Substitutions in a minibinder against a single-stranded DNA-binding protein

Our starting design is a 65-residue minibinder that lays its first and third helices against the strands and loops of a single-stranded DNA-binding protein from Alphaproteobacteria. All structures and effects here are computed predictions, judged at the interface, rather than measurements.

Target sequence: MTNIVILNGNLGADPEVRNTGNGNRVANFSLATSRPRYADGSIVRDENGRAEQDTEWHRVVAFNGQAKSAEKCVKGMKVLVIGRNKTQKWTDKEGVTRYTTEVIAEKIEFQAWPKRVNDAGGANDPDDEIPF

Starting design: GEAERRFEALKDRLMDAFIDGDAAEMRRLMRENGLTGQLPEPEPENYFMFMDRLPPLRDEFLALQ

This is the structural model for those sequences.
Amino acid sequence: MTNIVILNGNLGADPEVRNTGNGNRVANFSLATSRPRYADGSIVRDENGRAEQDTEWHRVVAFNGQAKSAEKCVKGMKVLVIGRNKTQKWTDKEGVTRYTTEVIAEKIEFQAWPKRVNDAGGANDPDDEIPF
Amino acid sequence: GEAERRFEALKDRLMDAFIDGDAAEMRRLMRENGLTGQLPEPEPENYFMFMDRLPPLRDEFLALQ
């Protein structure tokens, strides 16, 4: 049986990373994937003619080797994630049944770096946009 | 306060035990602190479930202080 998820999207924030004293590492982050939004068979456009986006947010966790890769990521960076889905059923403190689907990363590939918002003081960050 | 600092220390130890896959240490920490909250087995697939159960566990811990 097969459980494979392939996501290509942008990080919503810098990853949260934790290392243990036994050498194990975890990283977690949110990843946004988007599609053009449609209404009545046509792409919905904003006032500037740009396609409005239908955005889906994914919670991603990575362990050990994949956590090392995730640790290099920053907010807005575009990555390819290959992993598996895991859906958890839980009851919140109000007694409401909830379902959360997460992605366990098995491979993370860097695709694009975000542009810098503030360029004062130099740009030696290896996560900066290429080229230059 | 002191109780909140004690919980943060407990949370750190629980998180390390989970990441290390050490279910026995997780159970020991829960028992040592008189906590009855249920935490999932320390498997990668359960990471977010574990994280989501920490706020309710904080509430239980503080209520016992």
């Amino acid at each position: 049986m097969t459980n494979i998820v392939i996501l290509n999207g942008n990080l919503g924030a810098d990853p949260e990373v934790r290392n243990t004293g036994n050498g194990n590492r975890v990283a977690n982050f949110s990843l946004a994937t988007s599609r053009p939004r449609y209404a009545d068979g046509s792409i919905v456009r904003d006032e500037n003619g740009r396609a409005e986006q239908d955005t889906e947010w994914h919670r991603v966790v990575a362990f050990n080797g994949q956590a090392k890769s995730a640790e290099k990521c920053v907010k807005g960076m575009k990555v390819l994630v290959i992993g598996r889905n895991k859906t958890q059923k839980w009851t919140d403190k109000e007694g409401v049944t909830r379902y959360t689907t997460e992605v366990i990363a098995e491979k993370i590939e860097f695709q694009a770096w975000p542009k810098r918002v503030n360029d004062a003081g130099g740009a030696n960050d290896p996560d900066d946009e290429i080229p230059f | 306060g002191e109780a909140e600092r004690r919980f943060e220390a407990l949370k750190d130890r629980l998180m390390d035990a989970f990441i290390d896959g050490d279910a026995a240490e997780m159970r020991r920490l829960m028992r040592e602190n008189g906590l009855t909250g249920q935490l999932p087995e320390p498997e990668p697939e359960n990471y977010f479930m574990f994280m989501d159960r920490l706020p309710p566990l904080r509430d239980e811990f503080l209520a016992l202080q």

On the binder's first helix, Asp12 and Asp16 form salt bridges with target Arg18, Met15 and Ile19 rest against that same arginine, and Asp20 makes hydrogen bonds nearby. On the third helix, Pro44, Tyr47, Phe48 and Met49 cover a target surface that includes Val61, Phe63 and Gln88. Binder Glu45, Asp52 and Asp59 pair with target Arg84, Arg59 and Lys93, respectively. Each mutant is compared with the parent sequence, meaning the best design so far.

What happens if we make Asn46→Gln and Tyr47→Gly in the third helix?

Prediction: The pair is expected to hurt. Binder Asn46 only grazes the target, but Tyr47 lies against target Val26, Asn28, Val61 and Phe63 and hydrogen-bonds to Asn28. The mutant has no reliable placement. Glycine removes the ring and tends to loosen helices, a plausible cause, although the substitutions are not tested separately.

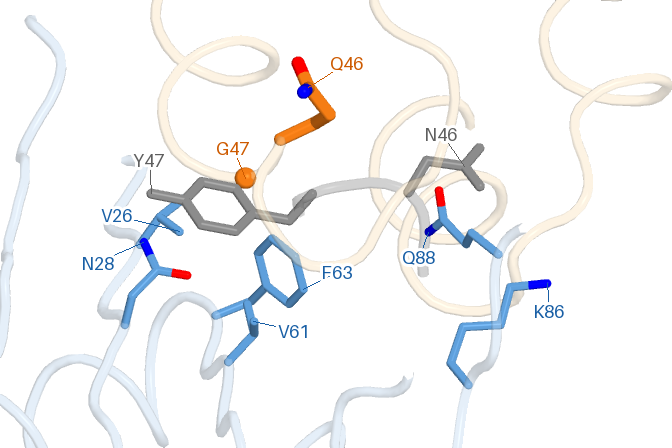
Tyr47→Gly and Asn46→Gln, with old side chains in gray, new ones in orange, and target residues including Val26, Asn28, Val61 and Phe63 in blue. Only one of the repeated predictions is pictured each time, with dashes for its possible hydrogen bonds; the discussion ignores those that don't recur across predictions.

How about Ile19→Phe in the first helix, together with Pro44→Leu in the third?

Prediction: The predicted effect is negative. Binder Ile19 fits among target Arg18, Thr20, Asn24 and Val26, while Pro44 touches target Phe63. Either larger replacement might crowd its site, but the mutant's position is too uncertain to tell.

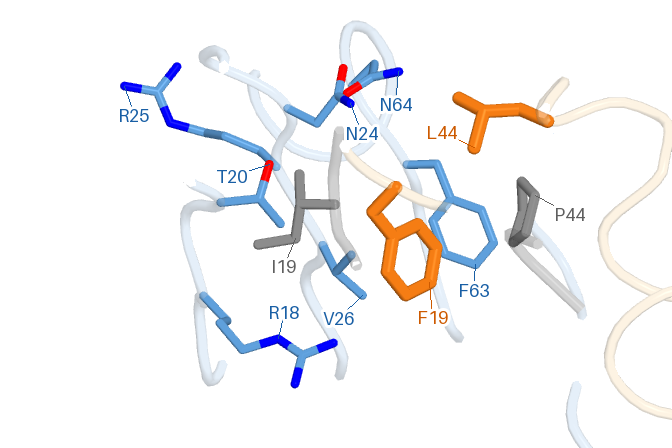
Ile19→Phe and Pro44→Leu near target Arg18, Thr20, Val26 and Phe63.

What does Phe48→Trp do in the third helix?

Prediction: It is expected to hurt. Binder Phe48 contacts target Asn28, Arg59, Val60, Val61 and Glu102. With tryptophan, no dependable complex emerges, which suggests that this site cannot easily house a double ring.

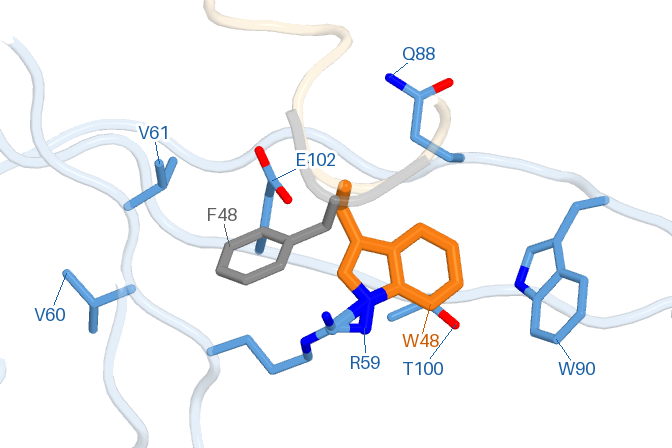
Phe48→Trp beside target Arg59, Val60, Val61 and Glu102.

Farther along that helix, what follows from Pro56→Asp?

Prediction: This substitution is predicted to be beneficial. The proline has no consistent partner, whereas aspartate rests against target Lys93, though also near the like charge of target Asp92. Elsewhere, binder Phe48 gains a backbone hydrogen bond to target Glu102, binder Met49 reaches target Trp90 and Thr100, and binder Asp52 is no longer close to the negative Glu102. Removing proline may let the helix settle better. Asp56 joins the parent sequence.

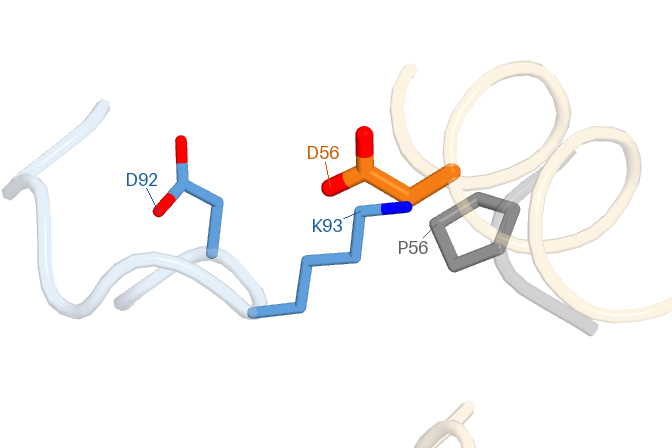
Pro56→Asp with target Asp92 and Lys93.

Back on the first helix, how does Asp20→Asn fare?

Prediction: It is predicted to be deleterious. Binder Asp20 hydrogen-bonds to target Thr20, Asn22 and Asn24, and the mutant cannot be placed with confidence. Asparagine keeps the shape but loses the charge and swaps an acceptor oxygen for a donor group, probably a poorer match for this polar cluster.

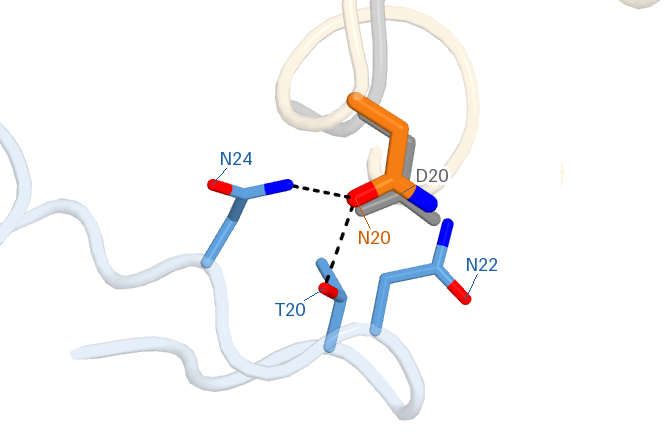
Asp20→Asn among target Thr20, Asn22 and Asn24.

What if we change a methionine on each contacting helix, with Met15→Gln and Met49→Phe?

Prediction: The combination is predicted to be neutral. Binder residue 15 still leans on target Arg18, and residue 49 on target Gln88, Trp90 and Thr100. Both positions seem to allow some variety, unless opposing effects cancel. The parent sequence stays as it is.

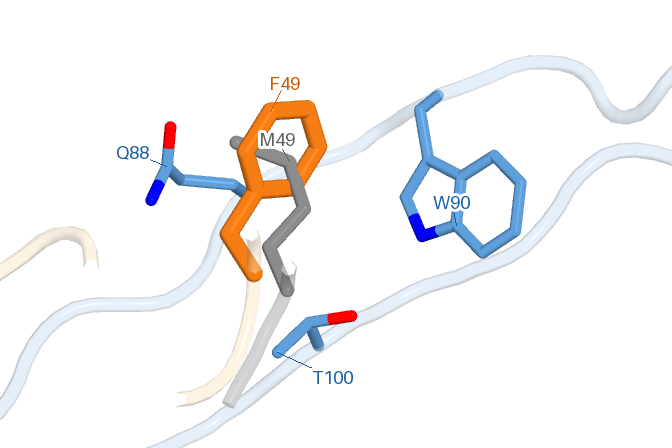
Met49→Phe against target Gln88, Trp90 and Thr100.

What would you expect from Glu45→Trp in the third helix?

Prediction: The predicted effect is strongly negative. Binder Glu45 forms a salt bridge with target Arg84 and lies against target Lys86. Tryptophan brings bulk and no negative charge to this basic patch, which may be why the mutant finds no convincing fit.

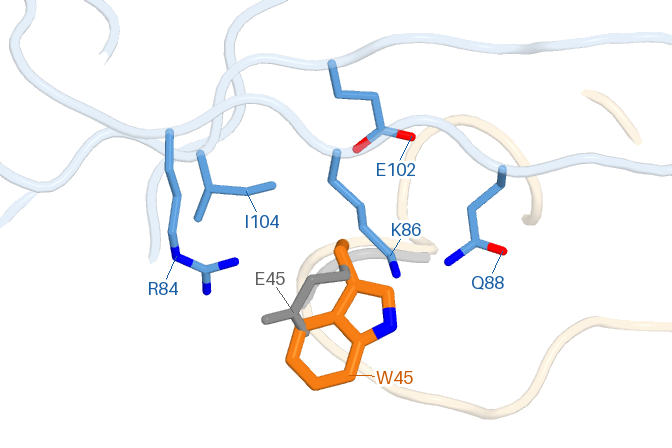
Glu45→Trp near target Arg84, Lys86 and Ile104.

And Glu45→Tyr, at the same position?

Prediction: This too is expected to hurt badly, and the binder's placement is again uncertain. Tyrosine's hydroxyl can form hydrogen bonds, but it apparently cannot stand in for a carboxylate beside target Arg84.

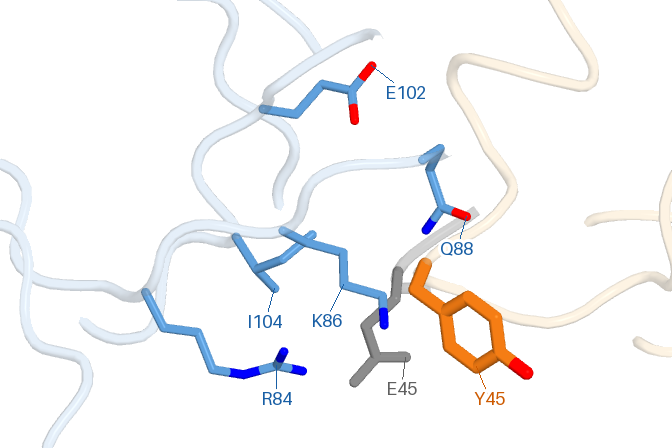
Glu45→Tyr near target Arg84, Lys86 and Gln88.

How does the third helix respond to Pro44→Gln with Met49→Leu?

Prediction: The predicted effect is positive. Both positions keep their partners, Gln44 on target Phe63 and Leu49 on target Gln88, Trp90 and Thr100. The gains appear at binder Glu45, which adds a salt bridge to target Lys86 and a backbone hydrogen bond to target Gln88. A small shift of the helix could explain this, but neither substitution can take the credit alone. Both are carried forward.

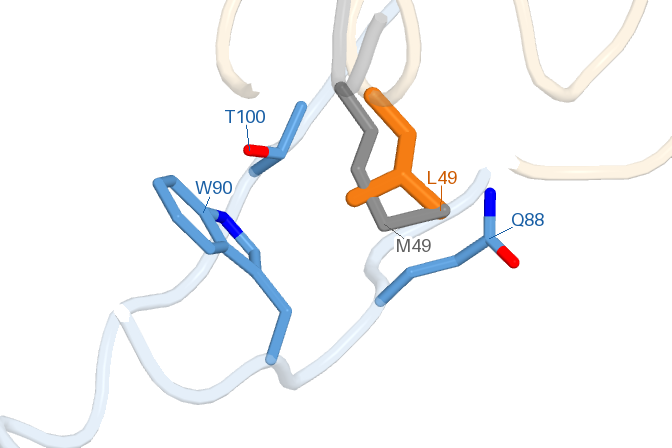
Met49→Leu against target Gln88, Trp90 and Thr100.

What comes of adding a hydroxyl through Phe48→Tyr?

Prediction: The mutant is predicted to be deleterious. Tyrosine keeps the phenylalanine's contacts and adds a hydrogen bond to the backbone of target Val60. However, binder Glu45 loses its bridge to target Lys86, and binder Leu49 loses touch with target Thr100. Fitting the longer side chain seems to cost its neighbors more than the new bond repays.

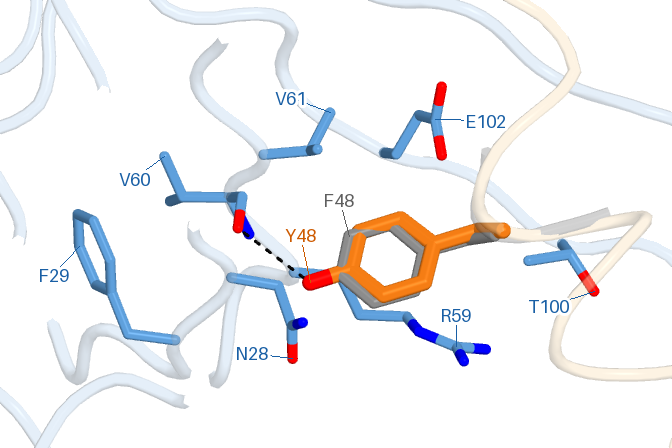
Phe48→Tyr with target Asn28, Arg59, Val60, Val61 and Glu102.

What about Asp16→Lys on the first helix?

Prediction: It is predicted to be strongly deleterious. Binder Asp16 pairs with target Arg18 and touches target Thr20. The mutant yields no trustworthy arrangement, probably because lysine turns attraction to the arginine into repulsion.

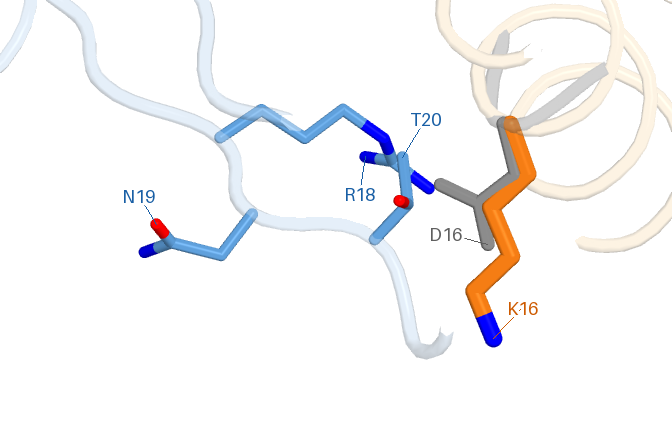
Asp16→Lys, overlaid on the parent's pose, with target Arg18, Asn19 and Thr20.

Where does Phe48→Ala leave us?

Prediction: It is expected to help. Alanine still touches target Arg59 and Glu102, but gives up target Asn28, Val60 and Val61 and the backbone hydrogen bond to Glu102. Binder Tyr47 also parts from target Asn28, and binder Glu45 loses its backbone bond to target Gln88. These losses do not explain the gain. Relief of crowding is one possibility, consistent with the tryptophan and tyrosine results. Ala48 enters the parent sequence.

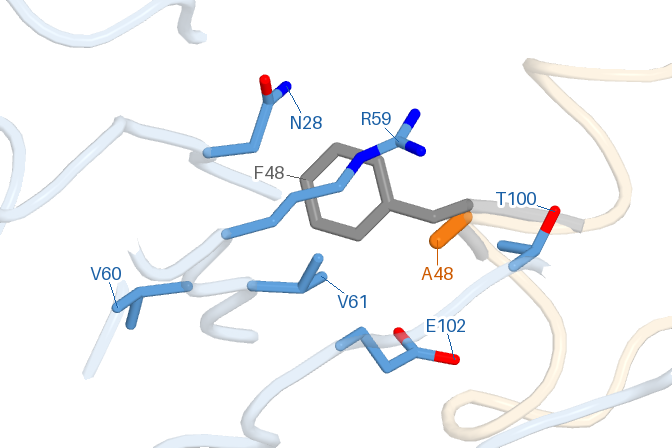
Phe48→Ala with target Asn28, Arg59, Val61 and Glu102.

Returning to binder position 56, what does Asp56→Thr do?

Prediction: The predicted effect is large and negative. In the current parent, Asp56 rests on target Lys93 and hydrogen-bonds to its backbone. The mutant has no well-defined position. Threonine lacks the charge that suits a neighboring lysine, and its branched side chain is less comfortable in a helix, so both properties may contribute.

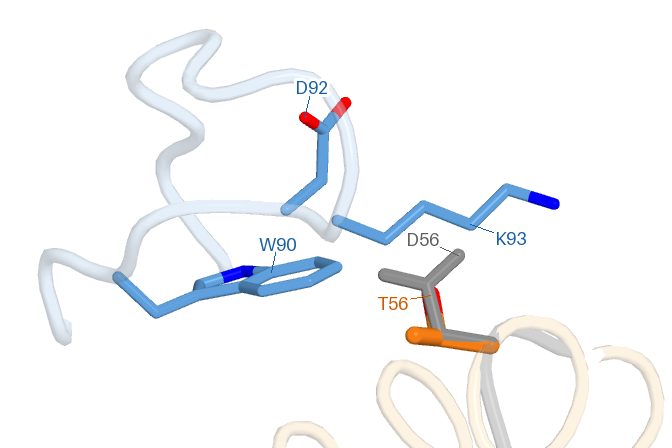
Asp56→Thr, overlaid on the parent's pose, with target Trp90, Asp92 and Lys93.

How would you judge Glu45→Pro?

Prediction: It is expected to hurt greatly. Proline makes a backbone hydrogen bond to target Lys86 but forfeits the salt bridges to target Arg84 and Lys86. Binder Asn46 trades its hydrogen bond with target Gln88 for simple contact, and bonds to the target backbone at Lys86 and Thr100. Meanwhile, binder Gln44 and Tyr47 both leave target Phe63. As with the aromatic replacements, losing the acid appears costly, here with a local rearrangement on top.

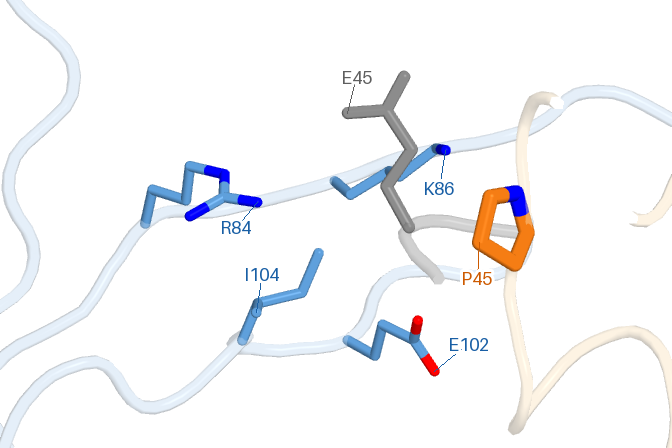
Glu45→Pro beside target Arg84, Lys86, Glu102 and Ile104.

What happens when Asp12→Gln is paired with Ala48→Glu?

Prediction: Together they are predicted to be highly deleterious, and no reliable complex is found. Binder Asp12 holds target Arg18 through a salt bridge and a backbone hydrogen bond, and glutamine cannot supply the charge. At binder position 48, glutamate could attract target Arg59, but it also adds bulk and a like charge beside target Glu102. Either substitution could be responsible.

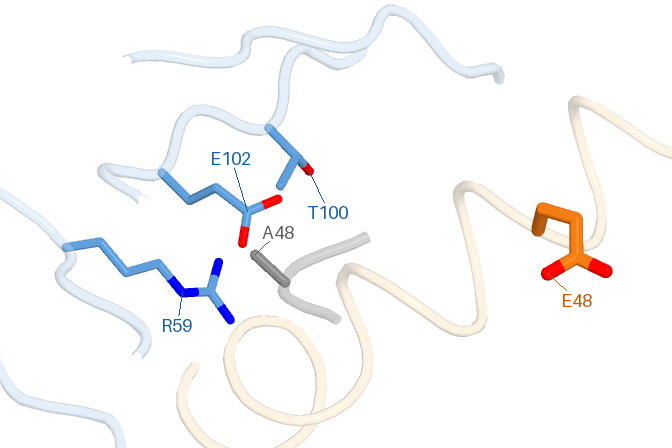
Ala48→Glu, overlaid on the parent's pose, with target Arg59, Thr100 and Glu102.

And Tyr47→Leu with Asp59→Glu, both in the third helix?

Prediction: The predicted effect is strongly negative. Binder Tyr47 covers target Val26, Val61 and Phe63, while binder Asp59 pairs with target Lys93. Since glutamate preserves the charge, the lost ring is the likelier cause, but the mutant's placement is unresolved and the two effects cannot be separated.

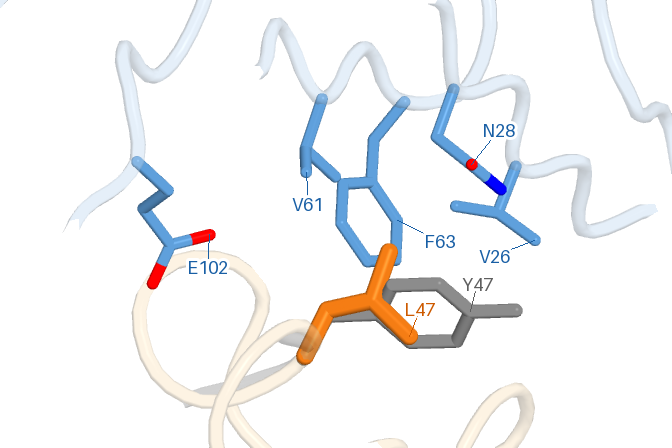
Tyr47→Leu, overlaid on the parent's pose, with target Val26, Val61 and Phe63.

What do Ile19→Thr and Leu49→Asn do together?

Prediction: They are expected to hurt severely. Binder Ile19 lies against target Val26 and its neighbors, and binder Leu49 against target Gln88, Trp90 and Thr100. Smaller, more polar side chains would offer less hydrophobic surface on both helices, which may be why this mutant settles into no clear position.

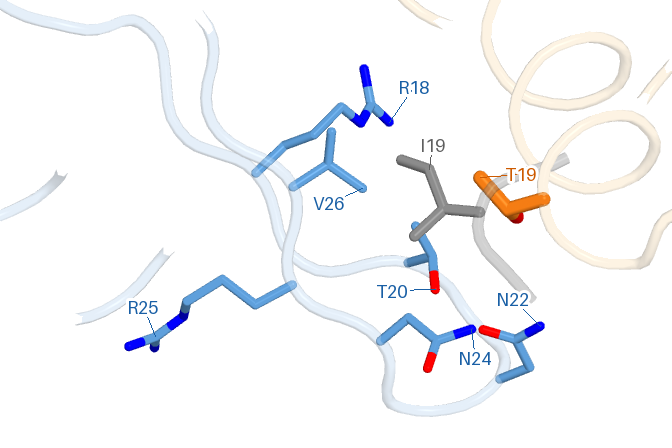
Ile19→Thr among target Arg18, Thr20, Asn24 and Val26.

What about Ile19→Asp on its own?

Prediction: It is predicted to be strongly deleterious, with no dependable fit to the target. Although target Arg18 is close, aspartate would put a charge where isoleucine covers target Thr20 and Val26. Stripping water from that charge is probably expensive, so a nearby arginine does not guarantee a good site for an acid.

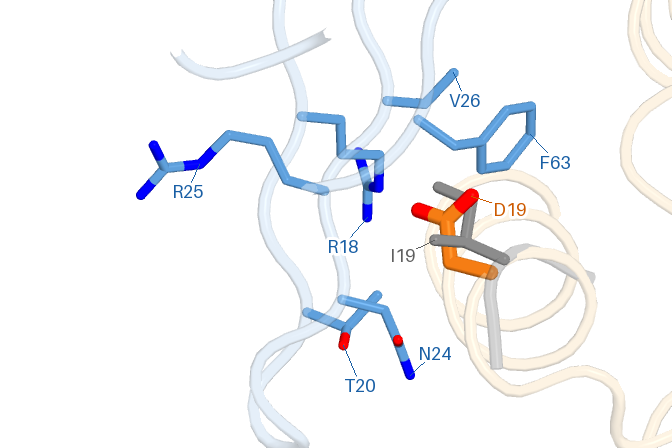
Ile19→Asp, overlaid on the parent's pose, with target Arg18, Thr20, Asn24 and Val26.

The best design overall carries Pro44→Gln, Phe48→Ala, Met49→Leu and Pro56→Asp. It is predicted to be far better than the start, and its interface is modelled with confidence.

Final design: GEAERRFEALKDRLMDAFIDGDAAEMRRLMRENGLTGQLPEPEQENYALFMDRLPDLRDEFLALQ

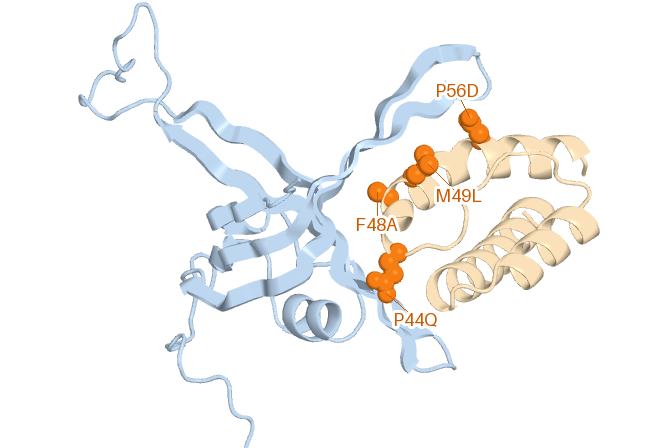
The final complex, with the target in pale blue, the binder in pale orange, and side chains that differ from the start as orange spheres.

What, then, does this target want from a binder? The predictions favor acidic side chains facing its basic and polar residues. On the first helix, Asp12 and Asp16 meet target Arg18, and Asp20 meets target Thr20, Asn22 and Asn24. On the third, Glu45 meets target Arg84 and Lys86, Asp52 meets target Arg59, and Asp56 and Asp59 meet target Lys93. Single substitutions support the acids at positions 16, 20, 45 and 56, while the others rest on contacts or paired changes.

Between these charges, the predictions favor hydrophobic contact: Ile19 by target Val26, Tyr47 over target Val61 and Phe63, and a nonpolar residue such as Leu49 on target Trp90, though much of this evidence comes from double mutants. Binder position 48 does best with alanine among the residues tried, even though larger ones touch more of the target. The changes to avoid are neutralizing or reversing the key acids, placing a charge at position 19, enlarging position 48, putting proline at 45 or 56, and probably removing the ring at 47.